Q: What chemical problem does this site pose for a binder?

A: The target, a DinB superfamily protein from the Terrabacteria group, presents loops beside a helix, mixing greasy side chains with polar groups and exposed backbone. A binder has to cover the former while leaving the latter with hydrogen-bond partners. All structures and binding changes here are computed predictions, not observations.

Q: The target sequence is: MKATQLSIDTLDRARERFLETLEEMTLDEANTMPQPLIKSVTWLIWHTSRTIDYQISNLAGLSPVWFDGHKEAFRLDLPDDTEDWKHTPQEAAKVIAPSKEVLINYLNAAITRTHNYLENLPEESLSDIIDTSWTPAVTRQVRIVSTIDDAVMHSGQAVYSKRLVLGH

The starting minibinder, our first reference, is: MEEDVRAFLRFAADQLEKNGVPVDTVETFRDLAYFLLRLVSPDYVDGEYGRELAEIFRRAKGETLEDFVAKLRS

A model of the two together, with the target as the first chain:
Amino acid sequence: MKATQLSIDTLDRARERFLETLEEMTLDEANTMPQPLIKSVTWLIWHTSRTIDYQISNLAGLSPVWFDGHKEAFRLDLPDDTEDWKHTPQEAAKVIAPSKEVLINYLNAAITRTHNYLENLPEESLSDIIDTSWTPAVTRQVRIVSTIDDAVMHSGQAVYSKRLVLGH
Amino acid sequence: MEEDVRAFLRFAADQLEKNGVPVDTVETFRDLAYFLLRLVSPDYVDGEYGRELAEIFRRAKGETLEDFVAKLRS
Repeated sequence: MKATQLSIDTLDRARERFLETLEEMTLDEANTMPQPLIKSVTWLIWHTSRTIDYQISNLAGLSPVWFDGHKEAFRLDLPDDTEDWKHTPQEAAKVIAPSKEVLINYLNAAITRTHNYLENLPEESLSDIIDTSWTPAVTRQVRIVSTIDDAVMHSGQAVYSKRLVLGH
Repeated sequence: MEEDVRAFLRFAADQLEKNGVPVDTVETFRDLAYFLLRLVSPDYVDGEYGRELAEIFRRAKGETLEDFVAKLRS
């Protein structure tokens, strides 16, 4: 079994957790922050999708799928260069999806991009240095693992955010 | 910023009461509030919201939990 297949399987489990969490909620509940310092399920899915999209698209030499219709579908009142992980509560509150389908479509698009990238990736390239702006320099495998780890972490946070909104 | 942190602390108090979690002191409540924030929004813990949280609890030194929570809810 390839190392990249383990990454695909792990990412797919995070997707399943997001989708199951979202299925148990109305749109309004998903768009609800439990309180100002706790991100909504919508924010968590959106942010995770953007992280996957931007990280993997960069590795693949492609522009993010965000700009292939998903930005227009979301119509967020935030600048194009918004820094998700630095959102104030007020900025995070602006991440409102118009439908659950818009959230699901972007998540699936980001993950499909990732499946295609990993399925065609030579395993010997995993040790390649892809970003020298950090110390130590970032290898391809470090970036891939970081992307998957972030998705798993946020999928767990989504379950907590759901339970806080629903009260159970 | 300060009101957002106070709202978070009110929320934490409400969740503890709703779920029957025994909390006797401000210090125990503080530790649980930090734990919750780190779990759901770790980026806020090490920034200005975490510092505001720390300041609120510093000012509460010597208060009973009952008085502290009543002030949050006033």

In the binder's first helix, D4 grazes target Q35, P36, L37, P89 and Q90; in its second, L39 rests on target Y160. Is D4S+L39Q likely to hurt the interaction?

A: Yes, it likely does. The mutant has no reliable pose. Glutamine may cover the aromatic ring less well than leucine, though serine could also contribute.

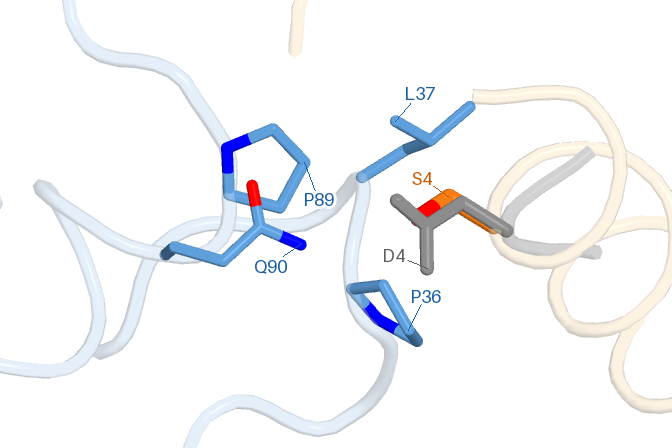
D4S near target P36, L37, P89 and Q90, with the old side chain gray, the new one orange and target residues blue. In every panel, a dashed line is a polar contact in that particular model; the description keeps to bonds found in a majority of the models.

Q: Binder S41, in a loop, hydrogen-bonds to the backbone of target L37. How does binding shift, if at all, with D4V+S41L?

A: It is predicted to shift sharply downward, and the pose is uncertain. Leucine has no hydroxyl to make that bond, a plausible cause that cannot be separated from D4V.

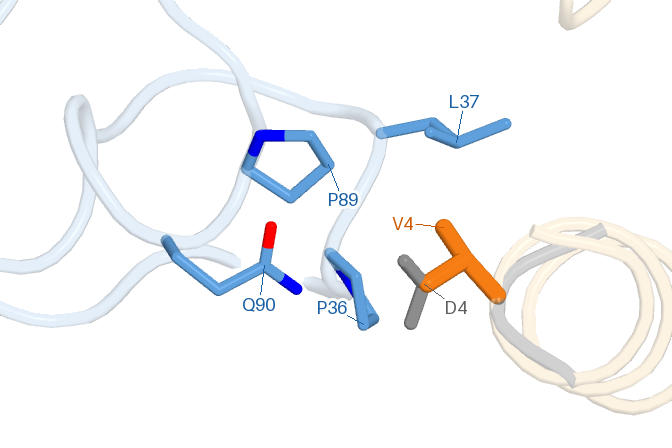
D4V overlaid on the reference pose, with target P36, L37, P89 and Q90.

Q: Binder V40, in the second helix, touches target I38, while E52, in the fourth, has no lasting partner. Explain briefly how V40D+E52V changes binding.

A: It severely erodes predicted binding, leaving no dependable pose. Burying a carboxylate against isoleucine is probably costly, although E52V might matter too.

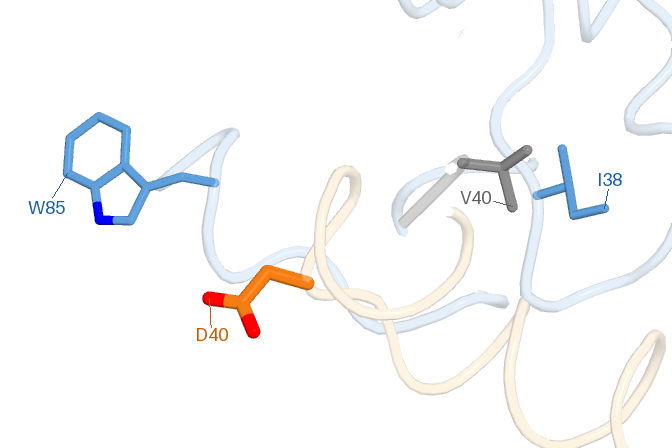
V40D overlaid on the reference pose, with target I38 and W85.

Q: In the binder's first helix, F8 lies against target Q35 and L37, and F11 against target P34, Q35, I38 and L164. Is F8D+F11I likely to strengthen binding?

A: No, it probably weakens it greatly. No clear pose emerges. Removing both rings presumably strips away much of the nonpolar contact.

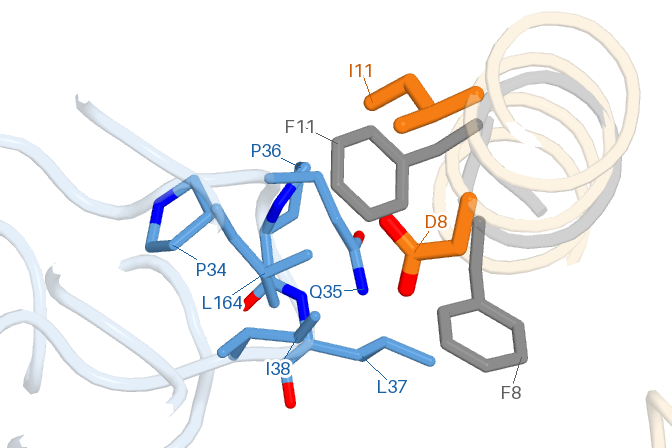
F8D+F11I overlaid on the reference pose, with target P34, Q35, P36, L37, I38 and L164.

Q: Binder Y49, in the fourth helix, leans on target L37 and P89. Could F11Y+Y49M give a tighter hold?

A: No, a much looser one is expected, with no trustworthy pose. The added hydroxyl may not fit F11's largely greasy niche, or methionine may poorly replace Y49's ring.

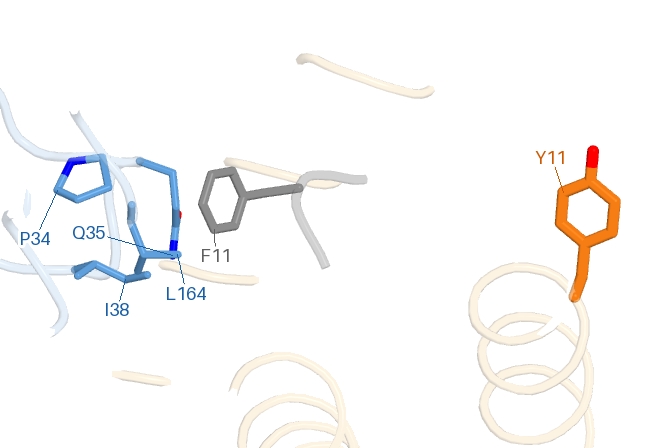
F11Y overlaid on the reference pose, with target P34, Q35, I38 and L164.

Q: Binder F8 meets target Q35 and L37, and V40 meets only target I38. Is F8Y+V40L likely to hurt?

A: No, it should help a great deal, and this becomes the reference. Y8 keeps the same partners, while L40 spans target I38, Q157 and Y160. Binder L37 loses its packing against target L37. Leucine's longer reach may explain the gain, but neither mutation is tested alone.

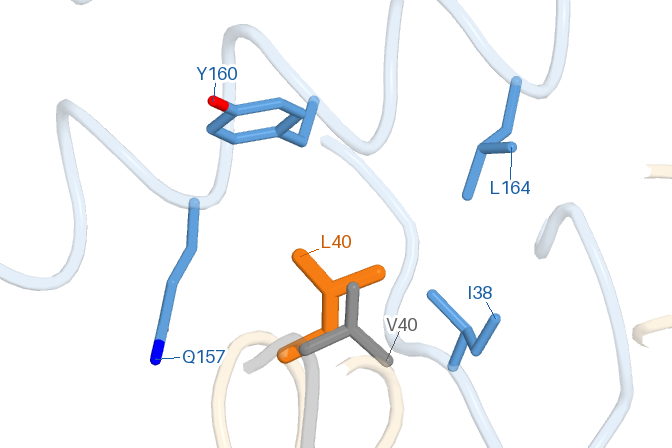
V40L with target I38, Q157, Y160 and L164.

Q: Binder D4 now brushes target Q35, L37 and P89, and binder L37, in the second helix, only skims target L37. How does binding shift with D4T+L37V?

A: Steeply downward in the prediction, without a settled pose. Such light contacts hardly explain it. Both new residues branch at the beta carbon, which might strain their helices.

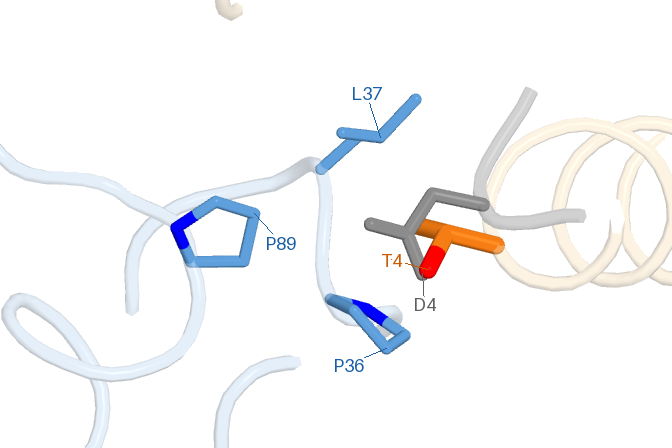
D4T with target P36, L37 and P89.

Q: Along the first helix from the lightly engaged D4, binder A7 just grazes target Q35. How does D4E+A7D change binding?

A: It strongly boosts predicted binding, so both mutations join the reference. E4 hydrogen-bonds to target Q90 and D7 to target Q35, while binder K18 gains packing against target G167. The carboxylates probably suit these glutamines because they can reach the amides and accept hydrogen bonds.

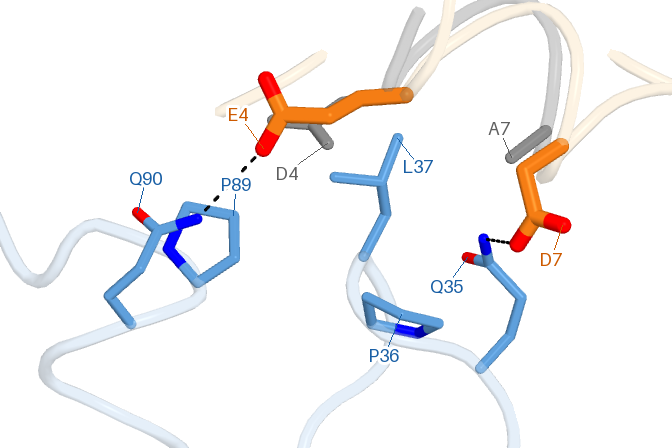
D4E+A7D with target Q35, P36, L37, P89 and Q90.

Q: Binder E4 bonds to target Q90, and F11 still sits among target P34, Q35, I38 and L164. Is E4D+F11M likely to strengthen binding?

A: No, it probably weakens it substantially. D4 touches target P36 instead of Q90, and M11 makes only faint contacts. Binder L37 regains target L37, but the D7 bond goes, as do K18's packing and L40's contact with target Q157. A shorter acid and a missing ring seem to loosen the wider interface.

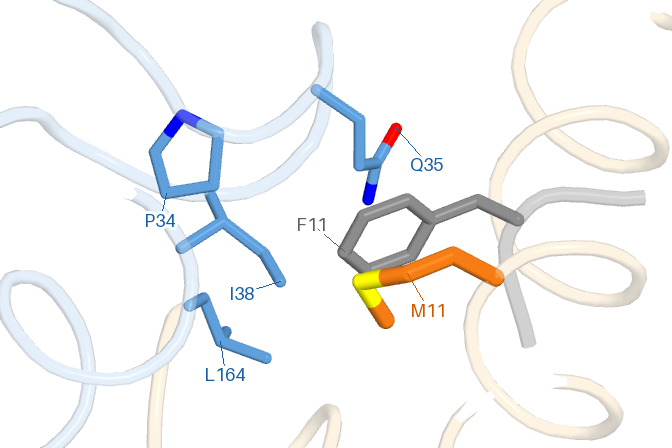
F11M with target P34, Q35, I38 and L164.

Q: With binder E4 on target Q90, and Y49 on target L37 and P89, could E4L+Y49L tighten the hold?

A: No, the predicted hold is looser. Both new leucines, along with binder L37, settle against target L37. That apparently fails to repay the lost contacts with target Q90 and P89.

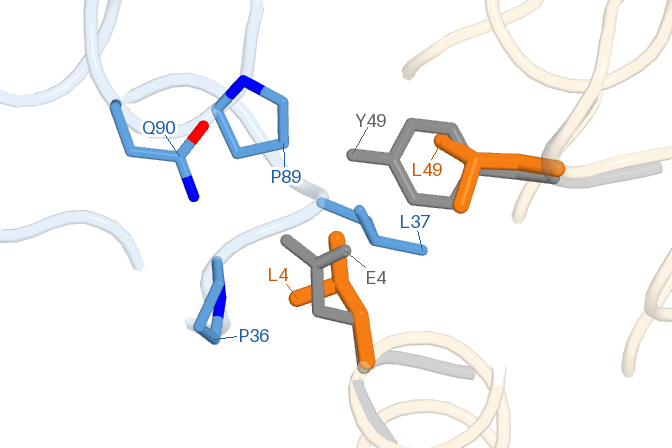
E4L+Y49L with target P36, L37, P89 and Q90.

Q: Is E4S+L37S likely to hurt, given binder E4's hydrogen bond and binder L37's light touch on the target?

A: Yes, likely a lot, and the pose is unresolved. Serine is probably too short to reach target Q90, and binder L37 may help support the fold.

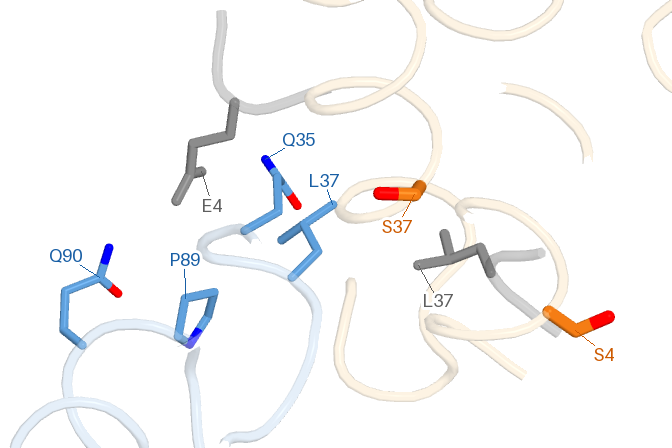
E4S+L37S overlaid on the reference pose, with target Q35, L37, P89 and Q90.

Q: Binder Y8 covers target Q35 and L37, one turn from the E4 bond to target Q90. Which way does E4D+Y8L shift binding?

A: Far downward, as modelled. L8 keeps both partners and binder L36 picks up target I38, but D4 lies against target L37 without the Q90 bond. Aspartate again appears too short, and leucine may offer less surface than a ring.

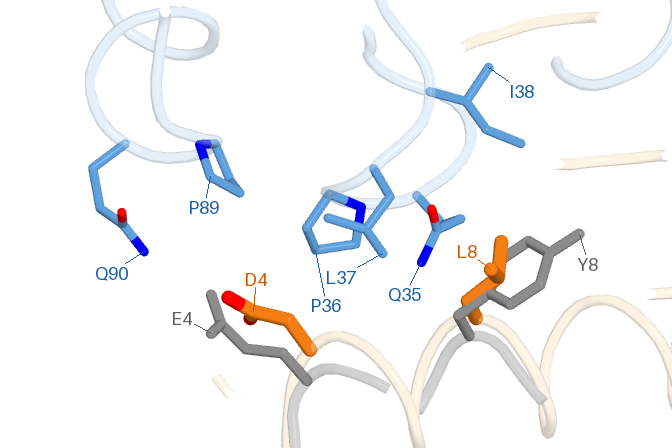
E4D+Y8L with target Q35, P36, L37, I38, P89 and Q90.

Q: Binder F11 fills its niche by target I38 and L164, and Y49 covers target L37 and P89. What does F11R+Y49L do to binding?

A: It erodes predicted binding heavily, with no convincing pose. Y49L also appears in an earlier, milder loss, which casts suspicion on arginine's charge in this niche without isolating it.

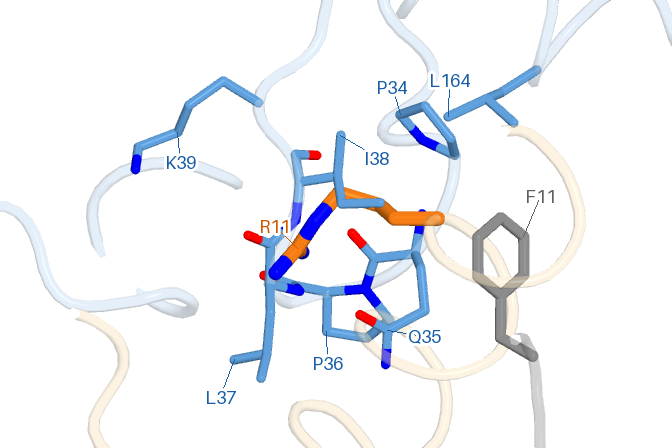
F11R overlaid on the reference pose, with target P34, Q35, P36, L37, I38, K39 and L164.

Q: Is F11D+L37V, replacing that same ring and the binder leucine that skims target L37, likely to strengthen binding?

A: No, it probably weakens it drastically, and the placement is uncertain. Aspartate would bring charge and leave space unfilled, though L37V also features in another large loss.

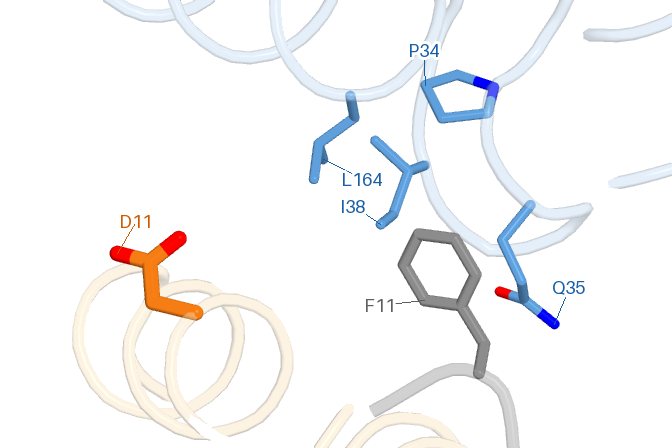
F11D overlaid on the reference pose, with target P34, Q35, I38 and L164.

Q: Binder Y44, in the third helix, lies on target L37 and P89 and hydrogen-bonds to target K39 and the H87 backbone. E4 holds target Q90. Could E4K+Y44D grip more tightly?

A: No, a far looser grip is predicted, with no credible pose. Aspartate likely cannot match tyrosine's reach or surface, and lysine cannot accept a hydrogen bond as glutamate does.

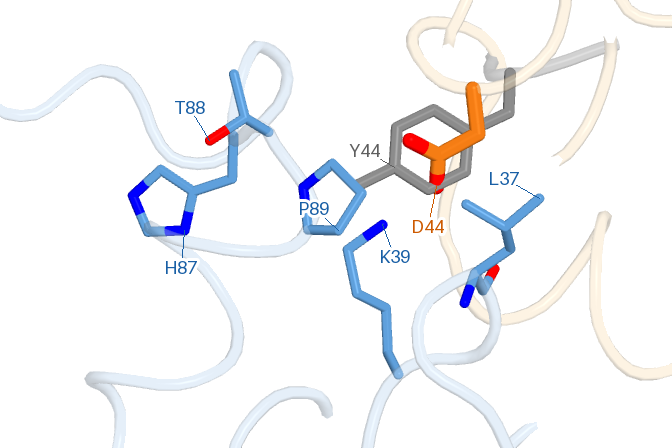
Y44D overlaid on the reference pose, with target L37, K39, H87, T88 and P89.

Q: Binder K18, in the first helix, touches target G167, and L40 spans target I38, Q157 and Y160. Is K18L+L40I likely to hurt?

A: Yes, considerably, by prediction. L18 has no persistent contact, and I40 retains only target I38, just as valine did. Shape therefore seems to matter at position 40, though the lost lysine may share the blame.

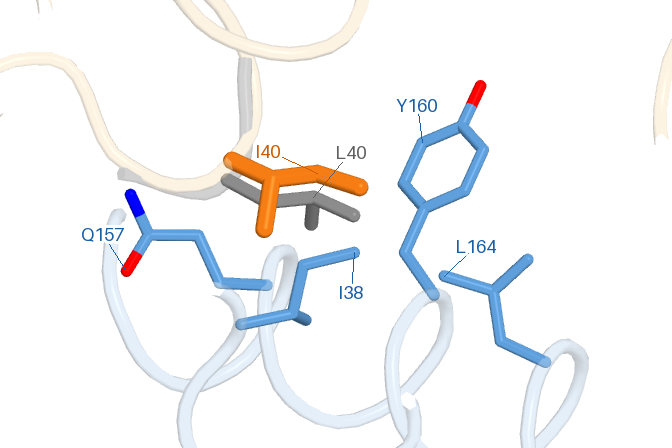
L40I with target I38, Q157, Y160 and L164.

Q: Binder D43 grazes target W85, next to Y44 with its packing and hydrogen bonds. How does binding shift with D43N+Y44L?

A: It is expected to shift downward. N43 lies against target W85 and hydrogen-bonds to target K39 and the W85 and H87 backbones. L44 keeps target L37 and P89 but loses tyrosine's bonds. The contacts alone don't explain the decline.

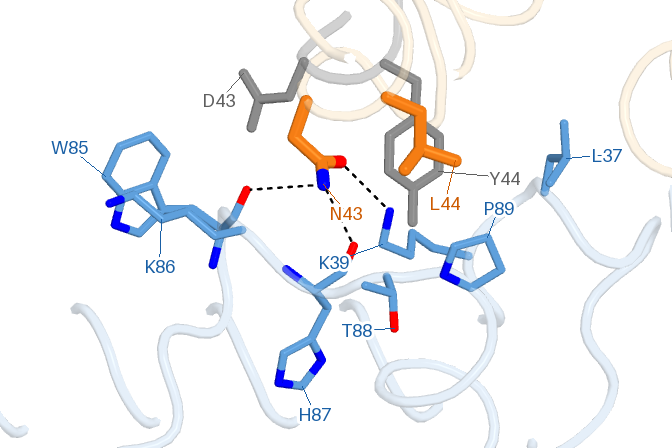
D43N+Y44L with target L37, K39, W85, K86, H87, T88 and P89.

Q: Which design comes out best overall?

A: The one carrying D4E+A7D+F8Y+V40L, with a confidently modelled interface and far better predicted binding than the start: MEEEVRDYLRFAADQLEKNGVPVDTVETFRDLAYFLLRLLSPDYVDGEYGRELAEIFRRAKGETLEDFVAKLRS

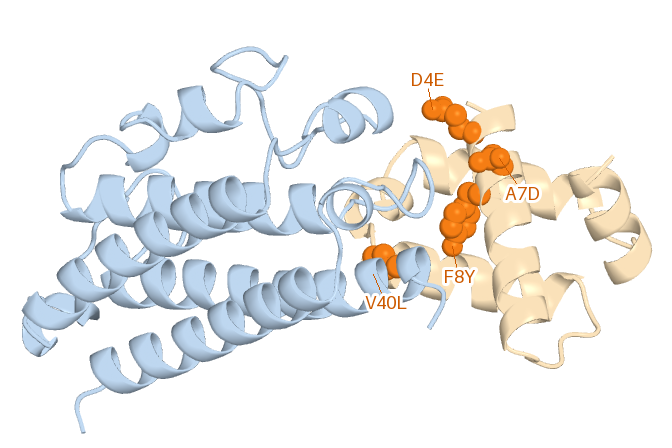
The final complex, with the target pale blue, the binder pale orange and side chains that differ from the start as orange spheres.

Q: What does this target want from a binder?

A: The predictions favor a nonpolar center edged with hydrogen bonds. Binder F11 fills the niche formed by target P34, Q35, I38 and L164, while binder Y8, Y44 and Y49 surround target L37. Leucine at binder position 40 reaches target I38, Q157 and Y160, with binder L39 also on Y160.

Around that center, they favor binder E4 for target Q90, D7 for target Q35, S41 for the target L37 backbone and K18 beside target G167. Binder Y44 adds bonds to target K39 and the H87 backbone.

They disfavor replacing F11 or the tyrosines, putting charge against the greasy patch, shortening E4, using beta-branched residues at position 40 and shrinking binder L37. Since every mutant pairs two mutations, each single-position preference remains an inference.